# Side-chain requirements for a nanobody against a carrier domain-containing protein

A surface that mixes exposed hydrophobic side chains with charges and free backbone groups poses a chemical problem: a binder must cover the nonpolar patches without depriving polar atoms of partners. The target here was such a surface, on a carrier domain-containing protein from Pseudomonadota. All structures were modelled, and every verdict reflects a predicted interface score, not a measured affinity.

Target sequence: MQYIAERILLFSEKKCSIRKEVRIRIGVPYPVQQDKVEFSVDRYTSGCRVEIEGIDECGFDLYGMDSLQAVNLASNIEPLIERLSGDYDFFWLSGEPYFDEEDEVD

Starting nanobody: QVQLVESGGGLVQAGGSLRLSCAASGSTVSDYDMGWYRQAPGKQRELVAVIQIRGYTLYADSVEGRSTISSDNAKNTVYLQLSSLKPEDTAVYYCNAKDLFRTSRRSGKHYWGQGTQVTVSS

A model of the two together, with the target as the first chain:
């Protein structure tokens, strides 16, 4: 996948000291083709892929009314990290905790 | 695991309106692409509407302009408002949650409710 942005963080399983890298990548936005999807598509309807590498291979597409909205929606990765933080602890590459308050990570 | 329970189906006259509800438990609806699908007898299940994890809504051609999908995160519930109903809308309607991020399990990523019958009389 060609991507336009990437964030690299460290993660560990809860109560585990071993930290590994995770990469979150935002793909190049693309026009949605009506024959490729089951939903109605307007002239400017666009998709943008989010891919996660490191925790397990996964990814999903976010759609918007145009390419700008699709990128905007895809690049909002904070709710993604918050959801995954139920299973993992996340850190900046510097080693600092990704979330500011320790009690909120639990 | 998320559990989904649909309600609000029933018999309506053509041209009428109906609101379907999907109550979720075990997980938060804002963590999923939430959707409504339908299956008429003898036909394949088809998409009706999706509200994606960031709130953007997507509709099948057959219902665009006469349906609205929405969520109430405080009630952990997703709604499908149908209006200008046609006999062709007669089907069992299923709520679906698509888990985009289940990395520790390989069980496939869709969760389904039991379905609710919608019957549109001519």
């Amino acid at each position: 996948m060609q991507y336009i942005a990437e964030r690299i963080l460290l993660f560990s399983e809860k109560k585990c000291s071993i930290r590994k890298e995770v990469r979150i990548r935002i793909g190049v936005p693309y026009p949605v083709q009506q024959d490729k999807v089951e939903f109605s598509v307007d002239r400017y309807t666009s998709g943008c892929r989010v891919e996660i590498e490191g925790i397990d291979e996964c990814g999903f597409d976010l759609y918007g009314m145009d390419s700008l909205q699709a990128v905007n929606l895809a690049s909002n990765i904070e709710p993604l990290i918050e959801r995954l933080s139920g299973d993992y602890d996340f850190f900046w590459l510097s080693g600092e905790p990704y979330f500011d308050e320790e009690d909120e990570v639990d | 695991q998320v559990q989904l329970v649909e309600s609000g189906g029933g018999l309506v006259q053509a041209g009428g309106s109906l609101r379907l509800s999907c109550a979720a438990s075990g997980s938060t609806v804002s963590d999923y692409d939430m959707g409504w699908y339908r299956q008429a007898p003898g036909k394949q299940r088809e998409l009706v509407a999706v509200i994606q994890i960031r709130g953007y809504t997507l509709y099948a051609d057959s219902v665009e302009g006469r349906s609205t999908i929405s969520s109430d995160n405080a009630k952990n519930t997703v709604y499908l408002q149908l209006s200008s109903l046609k006999p062709e809308d007669t089907a069992v309607y299923y709520c679906n949650a698509k888990d985009l991020f289940r990395t520790s399990r390989r069980s496939g990523k869709h969760y389904w409710g039991q379905g609710t019958q919608v019957t549109v009389s001519s």

Numbering runs sequentially along each chain, without an antibody scheme. Mutated residues belong to the binder and their contact partners to the target. Each mutant was built on the running best and compared with it.

## 1. Y32K and L58F

Y32 in CDR1 grazed R83, while L58 in CDR2 rested against F39 and Y63. The mutant was computed to be strongly unfavorable. No reliable pose emerged, so neither charge repulsion from lysine nor crowding by phenylalanine could be established.

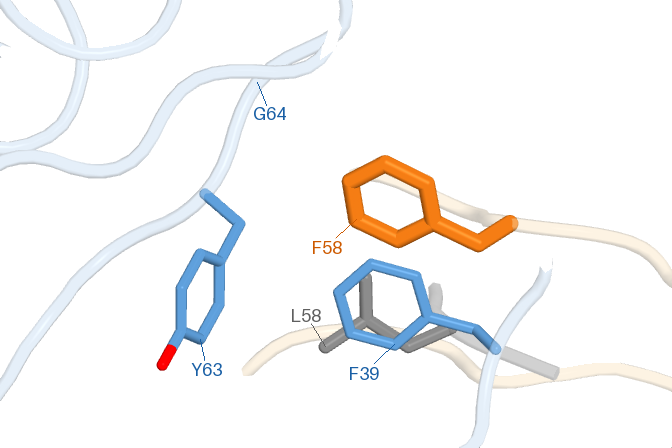
L58F near target F39, Y63 and G64, with the old side chain gray, the new one orange and target residues blue. Only one of the repeated predictions is pictured each time, with dashes for its possible hydrogen bonds; the description keeps to bonds found in a majority of the models.

## 2. I53F and Y59N

In CDR2, I53 contacted F60, and Y59 shared a backbone-to-backbone hydrogen bond with S40. This pair was far inferior by the score. N59 kept that bond and F53 reached both F60 and L62, but binder D31 lost its backbone hydrogen bond to R83. The larger ring may have shifted the fit.

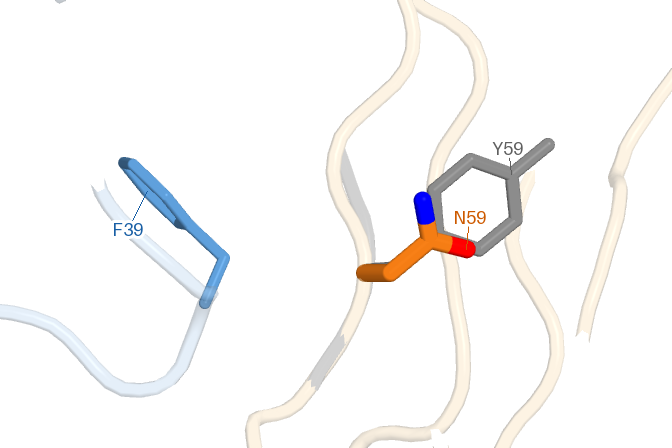
Y59N beside target F39.

## 3. Y56S and D99G

Y56 in CDR2 covered Y63, G64, M65 and L73 and hydrogen-bonded to the M65 backbone. D99 in CDR3 formed a salt bridge with R83. Replacing both was computed to be highly unfavorable, and the placement became uncertain, plausibly because a broad contact and a charge pair vanished together.

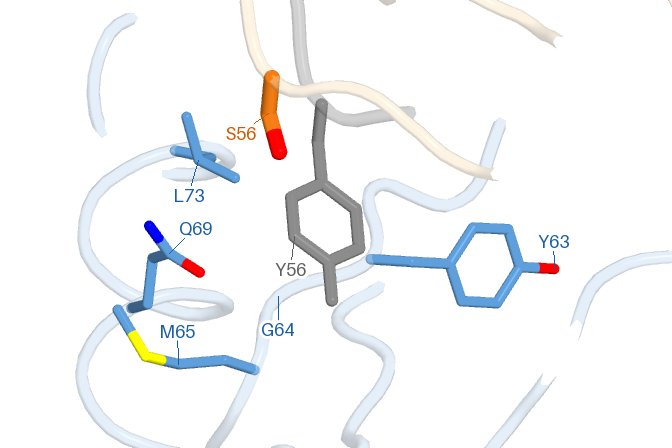
Y56S amid target Y63, G64, M65, Q69 and L73.

## 4. Y32I and L100I

Y32 lay at the edge of R83, and L100 in CDR3 leaned on F60. The score rated the mutant inferior. I100 still met F60, but I32 had no stable partner. Binder D31 lost its bond to R83 and binder R54 left P79, suggesting disturbed neighboring loops.

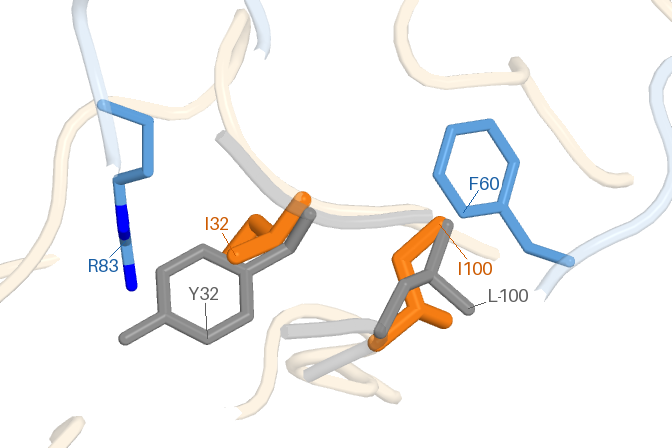
L100I and Y32I with target F60 and R83.

## 5. I53V and Y59E

These mutations replaced the I53 contact with F60 and the side chain of the residue bonded to S40. They were computed to be unfavorable. E59 preserved the backbone bond, whereas V53 made no consistent contact, probably being too short to reach F60.

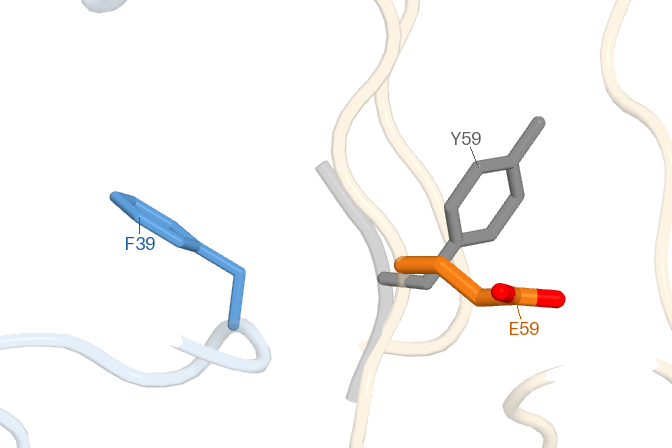
Y59E beside target F39.

## 6. D31Q and S104R

D31 in CDR1 lay against R83 and bonded to it through its backbone, while S104 in CDR3 skimmed D56. The result was inferior by the score. R104 gained a salt bridge with D56, and Q31 kept only the backbone bond. The new bridge may not have repaid the loss of packing and negative charge beside R83.

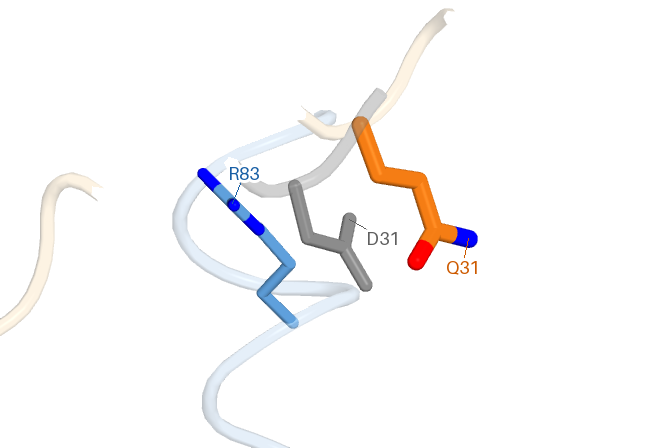
D31Q next to target R83.

## 7. R54M and L100P

R54 in CDR2 contacted L73 and P79 and hydrogen-bonded to the N76 backbone, and L100 touched F60. The score was essentially unchanged, and the starting design remained the running best. M54 met L62, L73 and P79, while P100 only brushed G59, F60 and R83. Gains and losses may have cancelled.

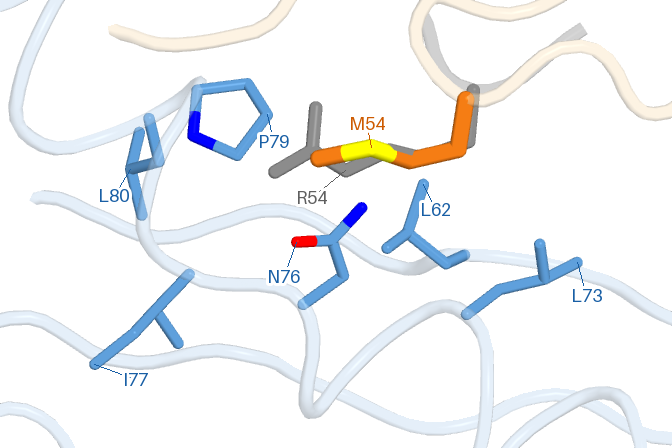
R54M among target L62, L73, N76, I77, P79 and L80.

## 8. L58G

L58 bridged the rings of F39 and Y63. Removing its side chain was computed to be unfavorable. G58 scarcely reached F39, and binder Y56 gained contact with F39 while losing M65. A new hydrogen bond from binder Y37 to E38 apparently could not replace leucine's hydrophobic packing.

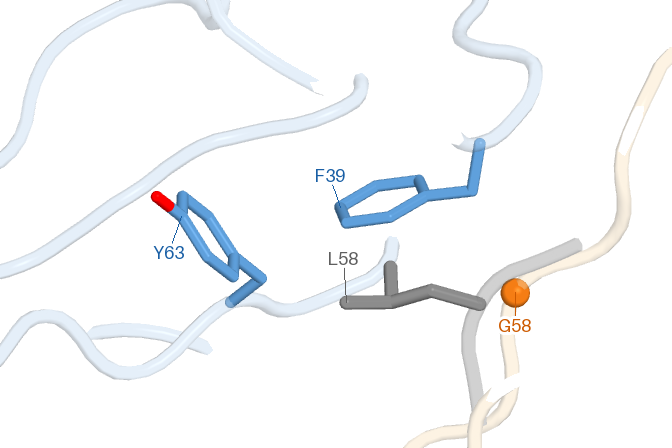
L58G with target F39 and Y63.

## 9. R54G and T103Q

R54 engaged L73, P79 and the N76 backbone, whereas T103 in CDR3 lightly touched D56 and C58. The mutant was superior by the score and became the running best. Q103 settled against D56, G54 merely grazed L73, and binder D31 lost its bond to R83. Glutamine's reach or glycine's flexibility may have helped, but neither was tested alone.

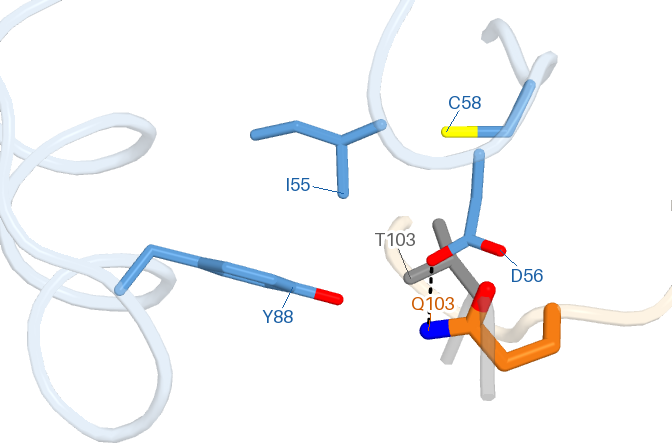
T103Q near target I55, D56, C58 and Y88.

## 10. Y56F and L100N

Y56 now covered Y63, G64 and M65, still bonding to the M65 backbone, and L100 contacted F60. Computed to be favorable, both mutations were carried forward. F56 gave up the hydrogen bond but kept the packing and added Q69, while N100 stayed against F60. The ring thus seemed to matter more than its hydroxyl, although the gain could not be assigned to either mutation.

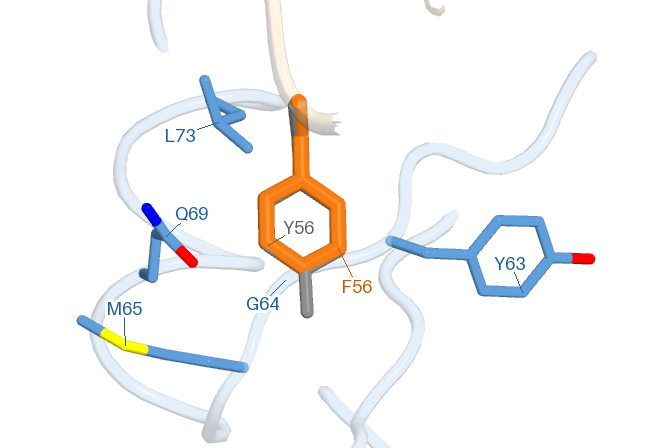
Y56F amid target Y63, G64, M65, Q69 and L73.

## 11. F101L

F101 in CDR3 lay against F60, L80 and R83. This single mutation was superior by the score and joined the running best. L101 released F60 and contacted the helical residues L80, R83 and L84. A smaller, branched side chain probably fitted this surface better than a rigid ring.

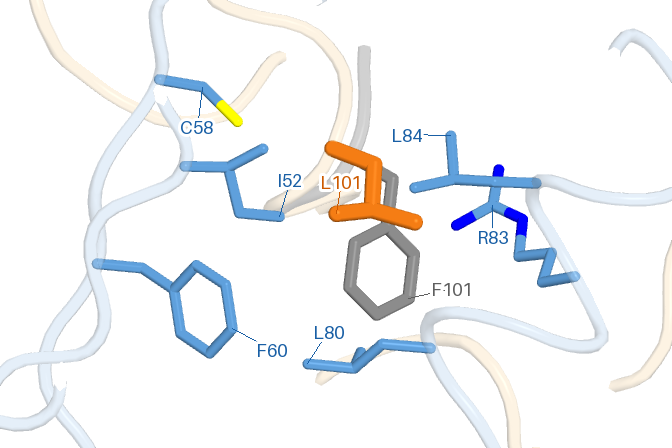
F101L among target I52, C58, F60, L80, R83 and L84.

## 12. N100L and Q103R

N100 touched F60, and Q103 by now rested on C58 and hydrogen-bonded to the G59 backbone. The combination was computed to be unfavorable. L100 kept the F60 contact, while R103 moved to E57 and bonded to its backbone. Arginine may have been too long for glutamine's place along the strand.

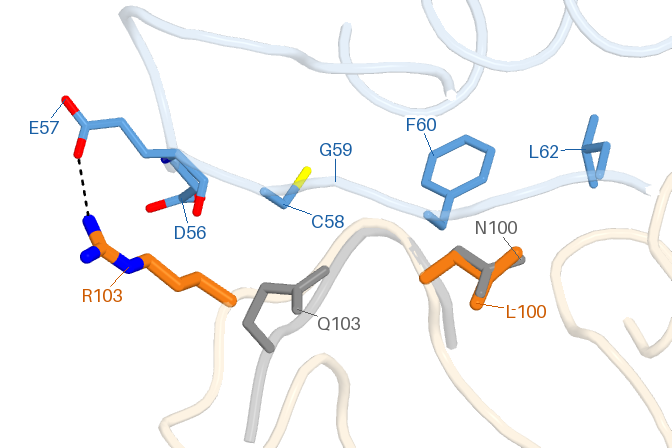
Q103R and N100L near target D56, E57, C58, G59, F60 and L62.

## 13. G54S and D99W

G54 had marginal contact with L73, and D99 paired with R83. By the score, the mutant was markedly inferior. S54 reached L62 and L73, W99 lay against R83, and binder Q52 and I53 lost packing with Y63 and L62, respectively. The missing salt bridge was a likely cause, though it was not isolated.

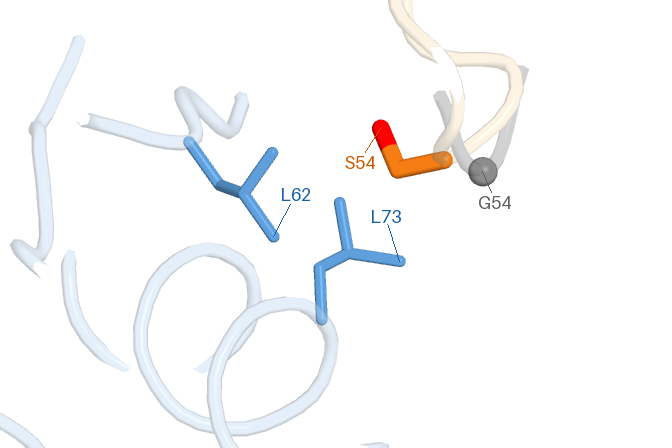
G54S beside target L62 and L73.

## 14. N100F

N100 sat against F60. Phenylalanine here was computed to be unfavorable. F100 also contacted F60, and binder D31 regained its bond to R83, but binder Q103 lost C58. The bulky ring may have displaced the adjoining part of CDR3.

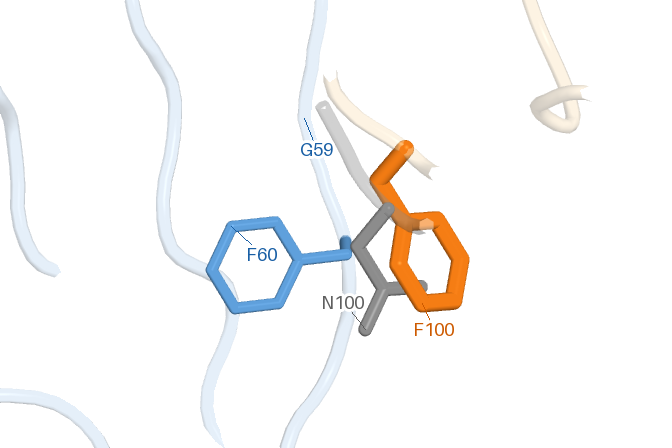
N100F with target G59 and F60.

## 15. N100P and L101F

N100 met F60, while L101 engaged L80, R83 and L84. The mutant proved far inferior by the score. P100 only skimmed G59 and F60, and F101 exchanged L84 for F60. Binder I53 lost F60 and binder Q103 lost C58. Reversing the leucine gain probably contributed, perhaps compounded by proline's constraint on the loop.

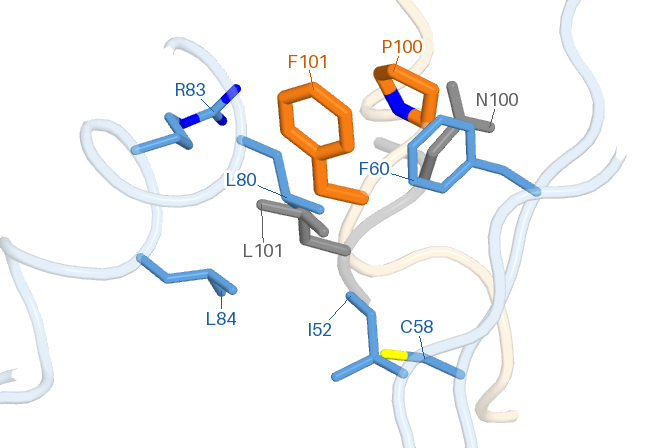
L101F and N100P among target I52, C58, F60, L80, R83 and L84.

## 16. D33F and F56H

D33 in CDR1 lay just within reach of L62, and F56 spanned Y63, G64, M65 and Q69. The pair was computed to be strongly unfavorable. F33 gained F60 and L62, but H56 contacted only L73, and binder E64 lost its hydrogen bond to S40. The smaller, polar histidine probably covered the patch poorly, though F33 may also have shifted the binder.

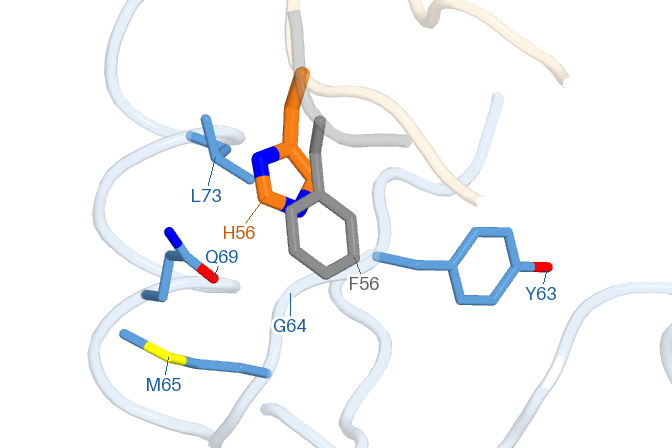
F56H amid target Y63, G64, M65, Q69 and L73.

## 17. L58S

L58 again lay against F39 and Y63. Serine was greatly inferior by the score. S58 retained only F39, binder I53 lost F60 and L62, and binder F56 lost Q69. As with glycine, the small residue seemingly left CDR2 without hydrophobic support.

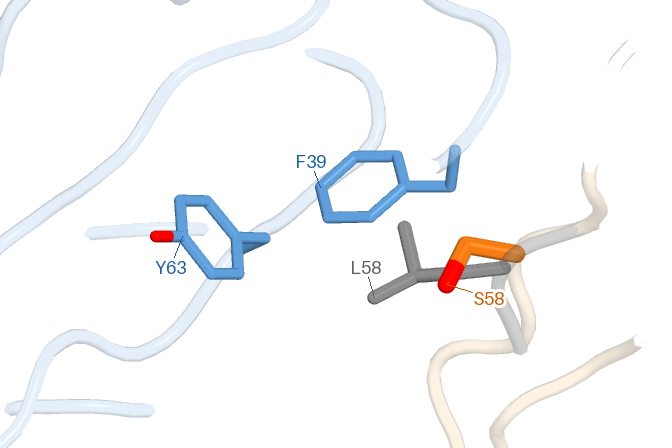
L58S with target F39 and Y63.

## 18. F56L

F56 covered Y63, G64, M65 and Q69. The change to leucine was computed to be unfavorable. L56 touched only G64 and L73, suggesting that hydrophobicity alone could not replace a broad, flat ring.

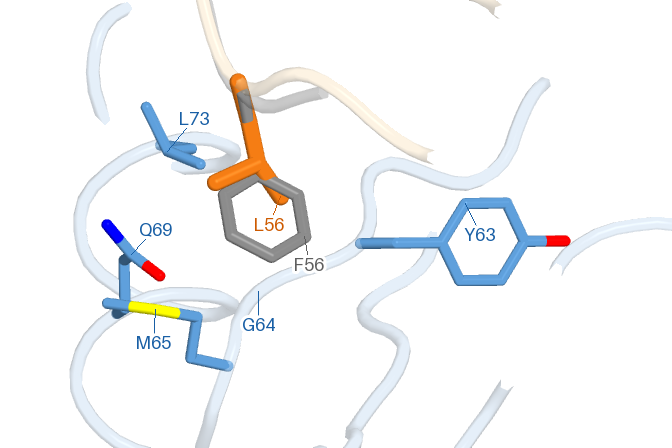
F56L amid target Y63, G64, M65, Q69 and L73.

## What the predictions favored

The overall best was mutant 11, carrying R54G, Y56F, L100N, F101L and T103Q. It was far superior to the start by the score, with a confidently predicted interface.

Final nanobody: QVQLVESGGGLVQAGGSLRLSCAASGSTVSDYDMGWYRQAPGKQRELVAVIQIGGFTLYADSVEGRSTISSDNAKNTVYLQLSSLKPEDTAVYYCNAKDNLRQSRRSGKHYWGQGTQVTVSS

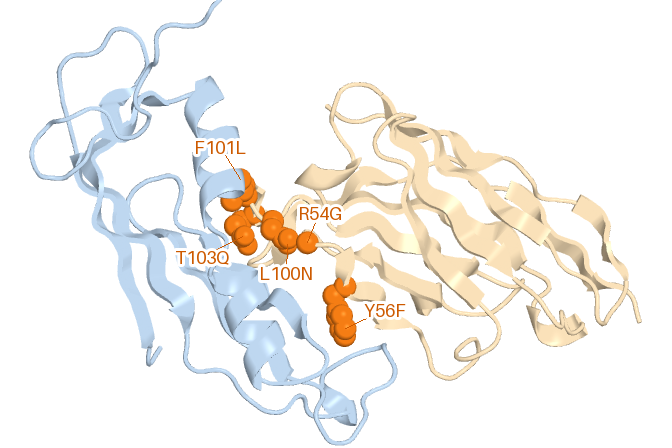
The final complex, with the target pale blue, the binder pale orange and side chains that differ from the start as orange spheres.

The predictions favored closely fitted hydrophobic side chains in the binder: leucine at 58 against target F39 and Y63, phenylalanine at 56 over Y63 to M65 and Q69, and leucine at 101 against L80, R83 and L84. Isoleucine at 53, against F60 and L62, also persisted.

Polar binder residues completed the modelled interface. D99 paired with target R83, Q52 and Q103 bonded to the backbones of target Y63 and G59, and D61, E64 and the backbone at 59 held target S40. Glycine at 54 and asparagine at 100 were compatible, though each arrived with another mutation.

Single mutations argued against small residues at binder position 58, leucine at 56, and phenylalanine at 100 or 101. Paired mutations suggested, less firmly, that removing the acid at 99 or changing the size of the residue at 53 should also be avoided.